The binder covered two neighbouring features of its target, a GNAT family N-acetyltransferase: a helical face where valines, histidines and a tryptophan lay beside a pair of arginines, and a set of loops offering another tryptophan, prolines and an arginine-rich tail. All structures and binding effects described here were computed, and none was tested by experiment.

Target sequence: MSERWVIHLPAAADDLRSAQRLARVVAHWAHVLPQLDPGGTTVSAEDDQNVRHWVFCDRLLPGGQRCLLWPDHDGDCARRPRRR

Starting minibinder, 66 residues: NNVDITKMSKREAVQYLKDGLEIRVRELKQTLSELDPGQGDYIEETKFIIENTKALIRKLKRILAQ

The binder's first helix lay against target His28 to Val32, its second helix reached from target Arg21 and Trp70 to Trp29, and the loop between them followed the tail, Arg80 to Arg84. Each step made mutations in the best binder so far, called the baseline.

Step 1 introduced Leu21Lys, Thr31Ile, Tyr42Pro and Phe48Trp, and the complex showed impaired predicted binding. The variant could not be placed reliably. Binder Leu21 had rested on target Trp29 and Val32, and binder Tyr42 on target Trp70 and Pro81. A charge in a greasy patch and a proline within a helix were both plausible causes.

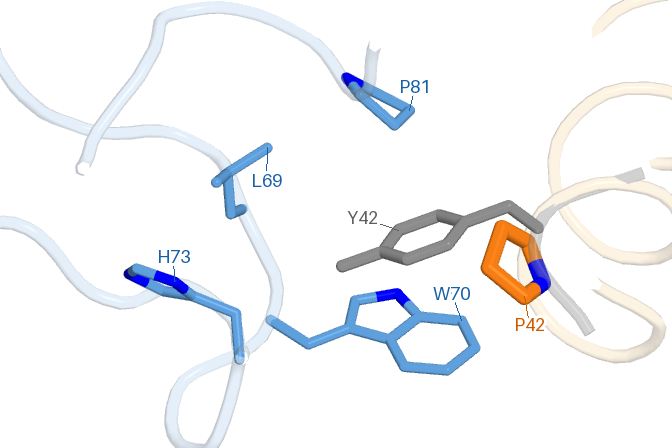
Tyr42Pro laid onto the earlier pose, with the old side chain gray, the new one orange, and target Leu69, Trp70, His73 and Pro81 blue. Only one of the repeated predictions is pictured each time, with dashes for its possible hydrogen bonds; the text goes by what most predictions agree on, which may be fewer bonds.

For step 2, Val3Glu with Gly20Lys, the prediction was improved binding. Binder Gly20 had only grazed target Val32, whereas the lysine lay against it, presumably using its long hydrocarbon stem. Binder position 3 kept its backbone hydrogen bond to target Gln35, and binder Asp4 gained a hydrogen bond to the same residue. Both mutations entered the baseline.

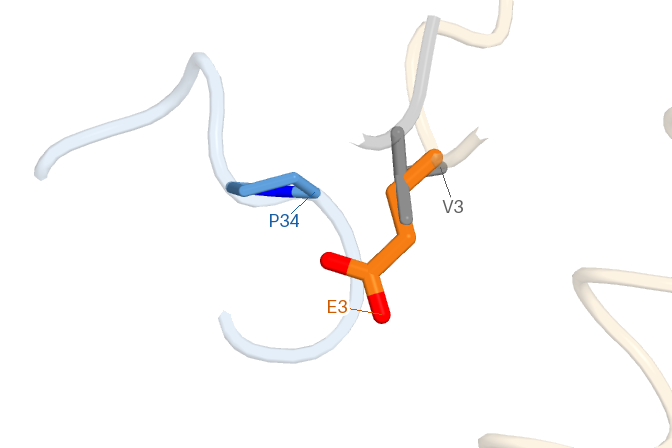
Val3Glu beside target Pro34.

After Glu3Val, Lys20Arg, Glu44Leu and Glu45Arg in step 3, the binder was expected to hold on far more loosely than the baseline. No dependable pose emerged. Both second-helix glutamates had formed salt bridges with target Arg21, and binder Glu45 also with target Arg24. Removing these acids and facing the arginines with another arginine probably turned attraction into repulsion.

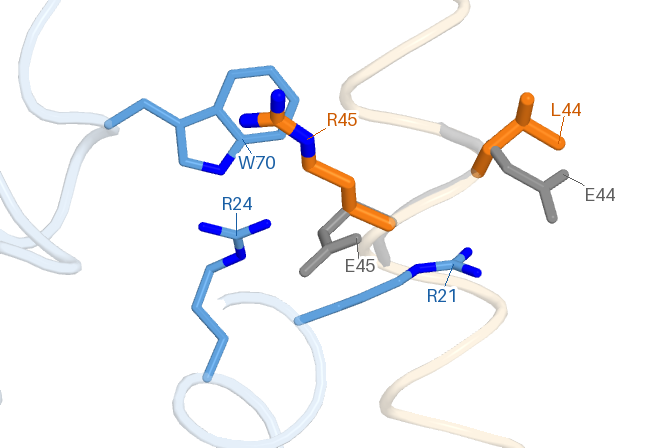
Glu45Arg and Glu44Leu laid onto the earlier pose, with target Arg21, Arg24 and Trp70.

Carrying Tyr16Trp, Lys20Gly, Leu35Ala and Glu44Asp, the modelled complex of step 4 appeared much less stable, and its arrangement was uncertain. Binder Tyr16 had hydrogen-bonded to the backbone of target Val32, which tryptophan might not reproduce. Trimming binder positions 20 and 35 also removed carbon that had covered target Val32, Pro81 and Arg82.

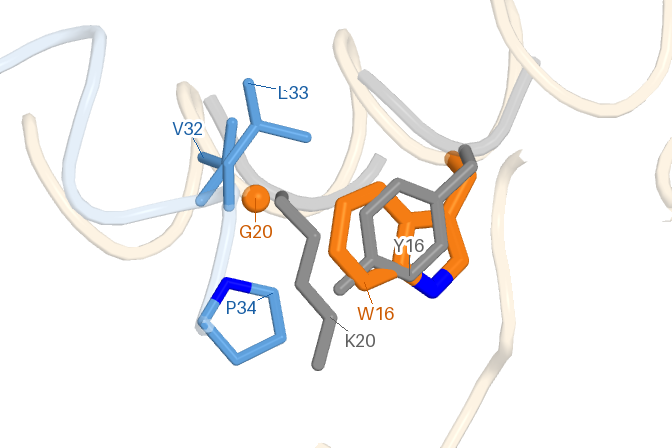
Tyr16Trp and Lys20Gly near target Val32, Leu33 and Pro34.

Following Arg24Tyr, Leu35Met, Asp41Gly and Glu45Asp in step 5, the complex showed improved predicted binding. On the first helix, binder Tyr24 preserved the arginine's hydrogen bond to target His28 and its contact with His31, while also settling against His28 and Val32. An aromatic ring with a polar tip seemed well suited to that mixed surface. The shorter binder Asp45 still paired with target Arg24 and touched Trp70, but no longer bridged to Arg21. Binder Met35 retained target Pro81 while releasing Arg82, and binder Gly41 largely gave up target Trp70. All four mutations were carried forward, with their individual shares unresolved.

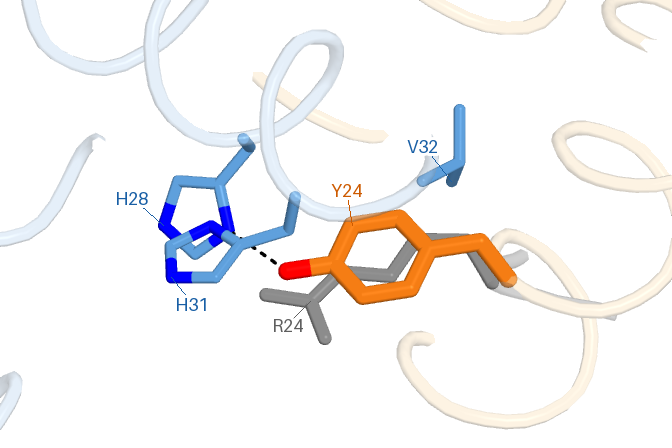
Arg24Tyr with target His28, His31 and Val32.

Step 6 combined Glu3Ser, Asp4Val, Tyr42Phe and Phe48Ala, and the predicted effect was greatly weakened binding. There was no trustworthy pose to inspect. Phenylalanine lacked the hydroxyl with which binder Tyr42 presumably bonded to the backbone of target Trp70, and alanine could hardly replace the binder ring spread over target Arg21 and Val25. The binder's hydrogen bonds to target Gln35 were also at risk.

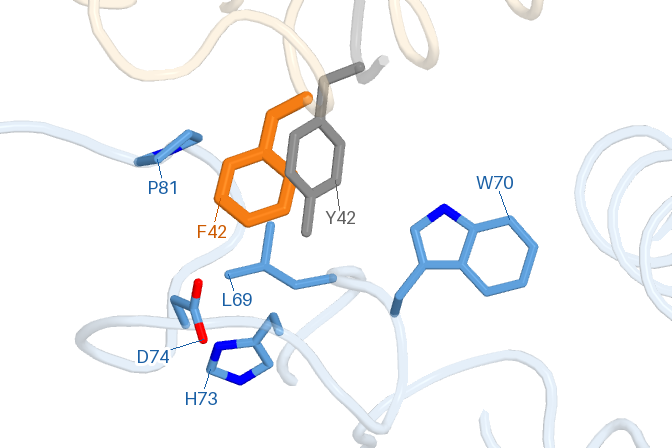
Tyr42Phe among target Leu69, Trp70, His73, Asp74 and Pro81.

After Glu3Asn, Leu28Tyr, Ser33Lys and Glu44Asp in step 7, the binder was predicted to grip about as tightly as the baseline. Binder Tyr28 gained packing and a hydrogen bond at target His28, but binder Tyr24 slipped off target Val32. Binder position 3 exchanged its bond to target Gln35 for contact with Pro34. Gains and losses may have cancelled, and the mutations were not kept.

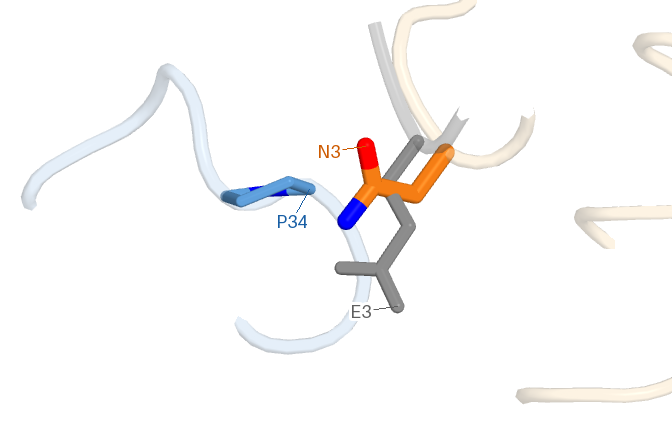
Glu3Asn beside target Pro34.

With Lys20Arg and Gln39Asp, the computed complex of step 8 appeared less stable than the baseline. Binder Arg20 covered target Val32 as lysine had. In the connecting loop, however, binder Gln39 had hydrogen-bonded to the backbone of target Arg82, and aspartate scarcely reached Pro81 or Arg82. Its charge suited the tail, but it was probably too short.

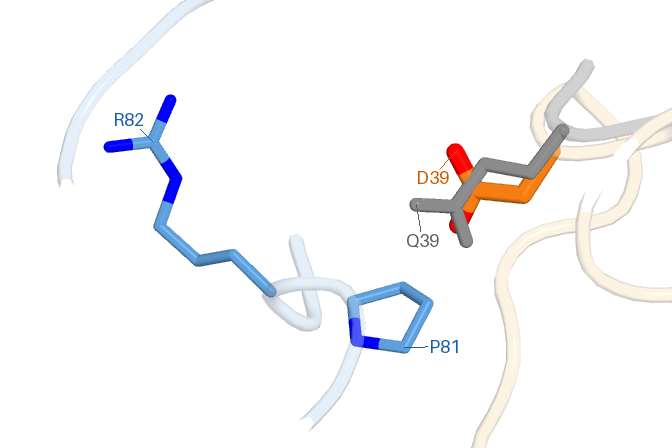
Gln39Asp with target Pro81 and Arg82.

Following Glu3Tyr, Asp4Ile, Tyr24Phe and Tyr42Asn in step 9, predicted binding was severely impaired. The binder found no convincing position. It had lost the hydroxyl facing target His28 and the ring lying on target Trp70 and Pro81, while both residues bonded to target Gln35 had changed. Any of these could have contributed.

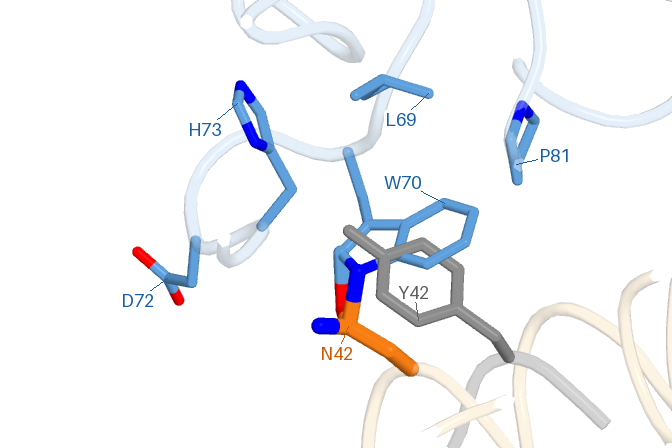
Tyr42Asn among target Leu69, Trp70, Asp72, His73 and Pro81.

Step 10 made the single mutation Gln39Glu, and the prediction was greatly improved binding. Binder Glu39 kept the hydrogen bond to the backbone of target Arg82, added a salt bridge to its side chain, and nestled against Pro81 and Arg82. Nearby, binder Glu34 and Asp36 formed backbone-to-backbone hydrogen bonds with target Arg84 and Arg82, respectively, although binder Thr31 stopped packing against target Arg80. Glutamate apparently combined the reach of glutamine with a charge complementary to the tail, where aspartate had offered only the charge. It joined the baseline.

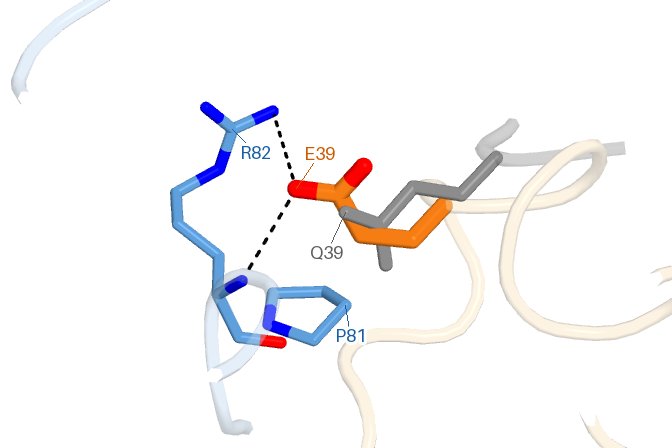
Gln39Glu with target Pro81 and Arg82.

After Leu21Asn, Met35Gln, Glu44Asn and Phe48Leu in step 11, the binder's expected hold was far looser, and its placement was unresolved. Polar amides replaced the nonpolar side chains covering target Trp29, Val32 and Pro81, while target Arg21 lost both an acidic partner and an aromatic neighbour. The damage may thus have been spread across the interface.

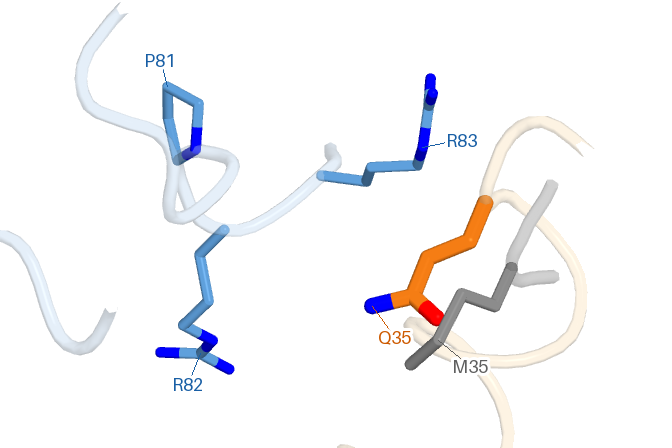
Met35Gln near target Pro81, Arg82 and Arg83.

Carrying Glu3Lys, Tyr16His, Leu21Tyr and Asp45Val, the modelled complex of step 12 appeared much less stable. No reliable geometry was obtained. Valine could supply neither the salt bridge to target Arg24 nor the hydrogen bond to Trp70 that binder Asp45 had made. Tyrosine may also have been too bulky for the leucine's place against target Trp29 and Val32.

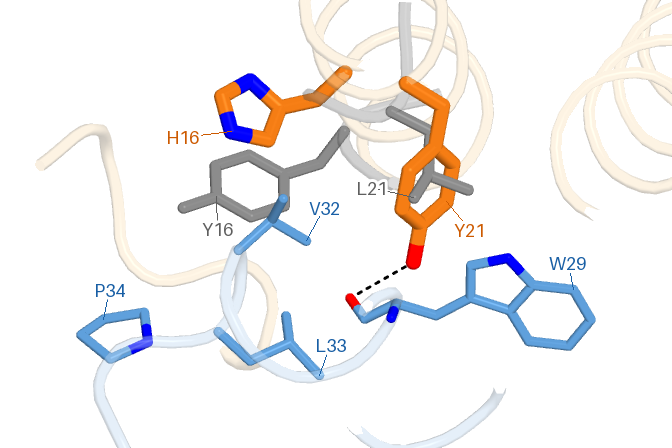
Leu21Tyr and Tyr16His with target Trp29, Val32, Leu33 and Pro34.

Following Tyr24His, Leu28Phe, Tyr42Lys and Phe48Leu in step 13, the complex showed sharply impaired predicted binding and no well-defined pose. Binder Tyr42 had fitted against target Leu69, Trp70 and Pro81. A flexible, positive lysine was probably a poor substitute so near the basic tail, though the rings facing the target helix had been replaced too.

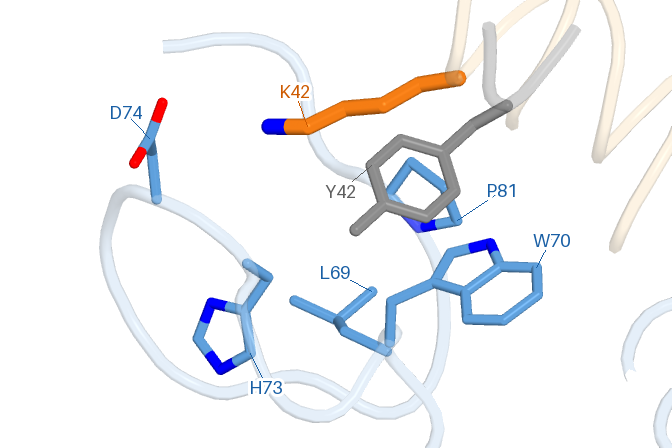
Tyr42Lys among target Leu69, Trp70, His73, Asp74 and Pro81.

For Gln15Arg in step 14, binding was predicted to be essentially unchanged. Neither side chain at this first-helix position made lasting contact with the target, which likely explained the indifference. The baseline was retained.

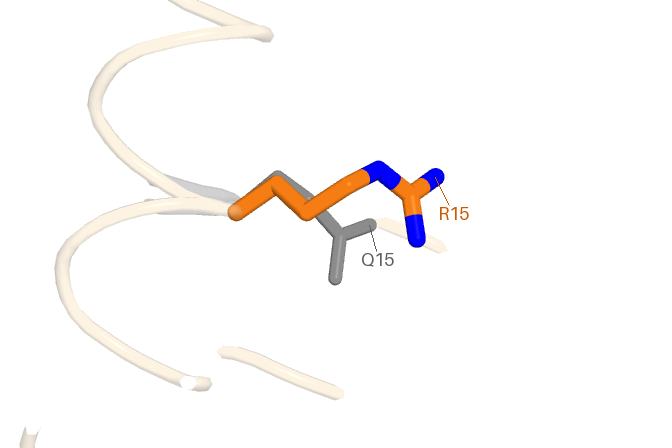
Gln15Arg, with no target residue close enough to be drawn.

After Glu22Gln in step 15, the binder was expected to hold on about as tightly as before. This first-helix position also lay outside the interface. As in the previous step, binder Asp36 lost contact with target Arg83 at no evident cost, and the mutation was not adopted.

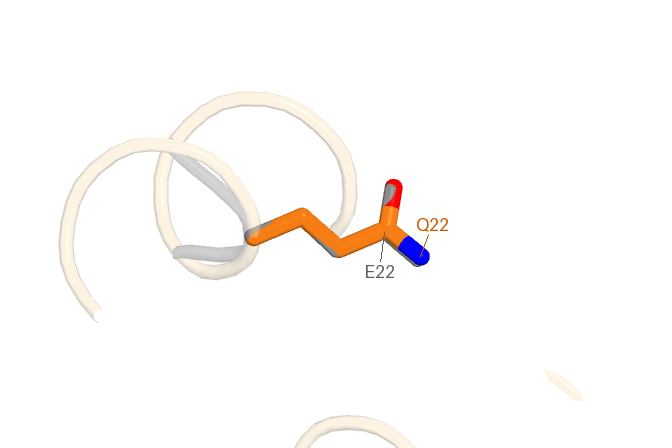
Glu22Gln, with no target residue near enough to appear.

With Glu34Gly, the computed complex of step 16 appeared about as stable as the baseline. Salt bridges to target Arg80 and Arg83 disappeared, while the backbone hydrogen bond to Arg84 survived. Those bridges perhaps added little, as often happens when water competes for surface charges. The baseline kept its glutamate.

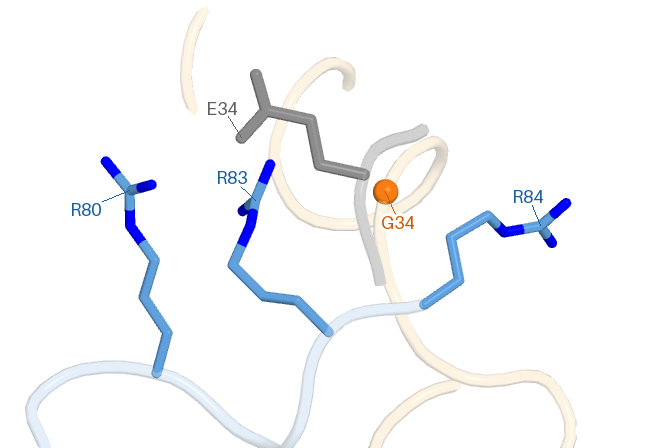
Glu34Gly with target Arg80, Arg83 and Arg84.

Following Glu3Leu, Ile5Met, Leu21Val and Phe48His in step 17, predicted binding was impaired. Binder Val21 still met target Val32 but fell short of Trp29. Binder His48 gained a hydrogen bond to target Arg21 but lost Val25. Near the binder's amino terminus, Leu3 picked up target Pro34 as Asp4 released target Gln35. The new contacts apparently did not repay these losses.

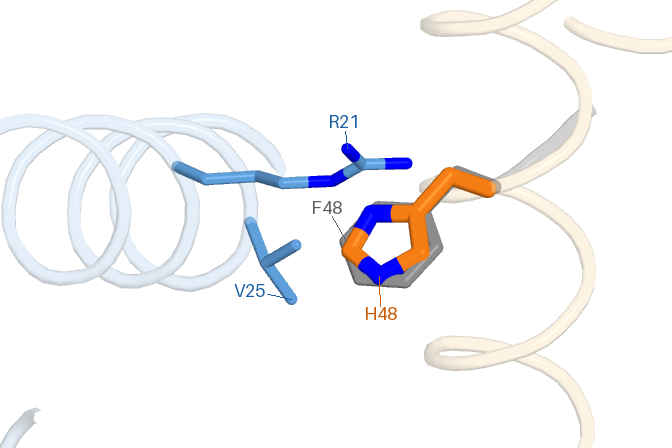
Phe48His with target Arg21 and Val25.

Step 18 brought Lys20Gly, Tyr24Arg, Glu39Asn and Asp45Glu, and the prediction was much weaker binding. Binder Asn39 kept the hydrogen bond to the backbone of target Arg82 but could not form the salt bridge. Binder positions 20 and 24 withdrew from target Val32, although binder Tyr16 and Leu17 gained contact there. Binder Glu45 still paired with target Arg24 but lacked the hydrogen bond to Trp70. Given step 10, the missing charge at binder position 39 was a likely contributor.

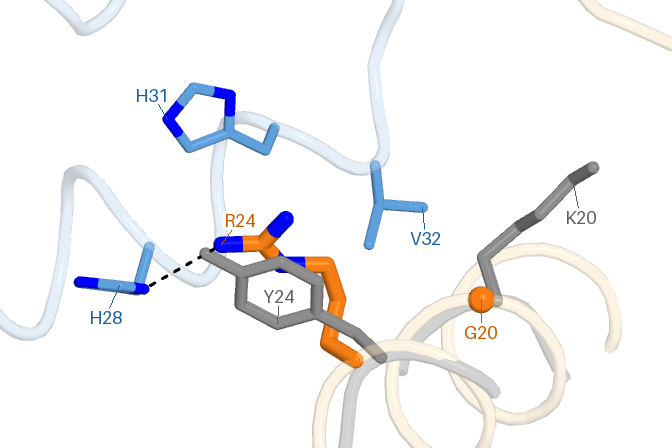
Tyr24Arg and Lys20Gly with target His28, His31 and Val32.

After Tyr24Phe alone in step 19, the binder was predicted to hold on more loosely than the baseline. The ring still lay against target His28, but the hydrogen bond was gone, as was the packing on His31 and Val32. Further away, binder Glu44 lost its salt bridge with target Arg21. Since only a hydroxyl had been removed, that group probably helped to position the ring as well as bonding to the histidine.

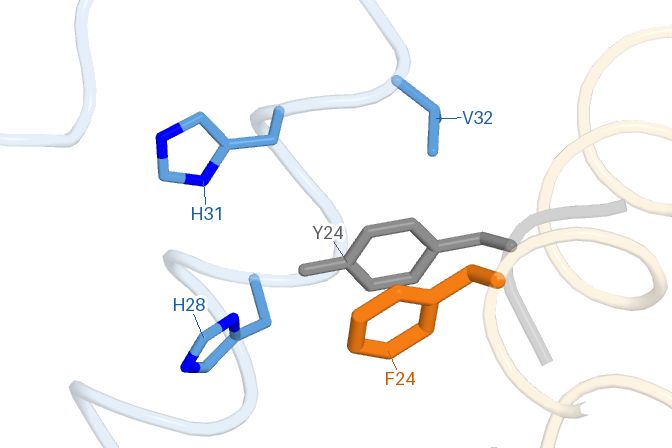
Tyr24Phe with target His28, His31 and Val32.

The best design was therefore the baseline from step 10, carrying Val3Glu, Gly20Lys, Arg24Tyr, Leu35Met, Gln39Glu, Asp41Gly and Glu45Asp. Its interface was modelled with confidence, and its predicted binding was far better than that of the starting binder.

Final sequence: NNEDITKMSKREAVQYLKDKLEIYVRELKQTLSEMDPGEGGYIEDTKFIIENTKALIRKLKRILAQ

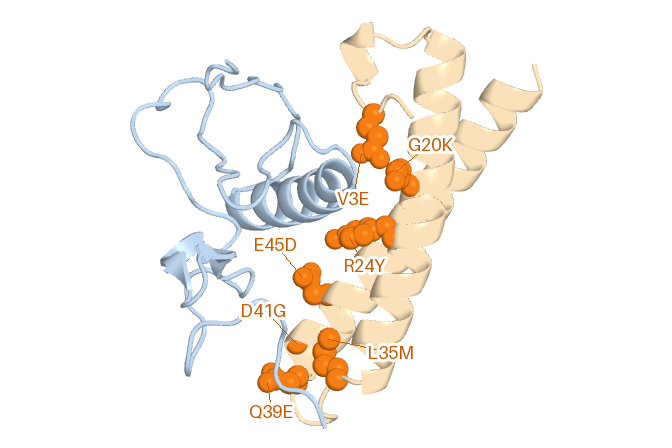
The whole final complex, with the target pale blue, the binder pale orange, and side chains that differ from the start as orange spheres.

Taken together, the predictions favored well-placed acids around an aromatic and aliphatic core. The clearest evidence came from single mutations: glutamate at binder position 39, long enough to pair with target Arg82, and tyrosine at binder position 24, bonding to target His28 while covering His31 and Val32.

Combined mutations suggested, less directly, what the other binder positions needed: leucine at 21 for target Trp29 and Val32, a long side chain at 20 for target Val32, a sizeable nonpolar one at 35 for target Pro81, tyrosine at 42 for target Leu69, Trp70 and Pro81, phenylalanine at 48 for target Arg21 and Val25, and acids at 44 and 45 for target Arg21 and Arg24. Binder Ile49, Asn52, Thr53 and Leu56 also lined the target helix but were never varied, while binder positions 15, 22 and 34 tolerated the changes tried. The predictions went against variants that shrank the hydrophobic core or made it polar, put proline in the second helix, shortened the side chain at binder position 39, or stripped the second-helix acids that faced the target's arginines.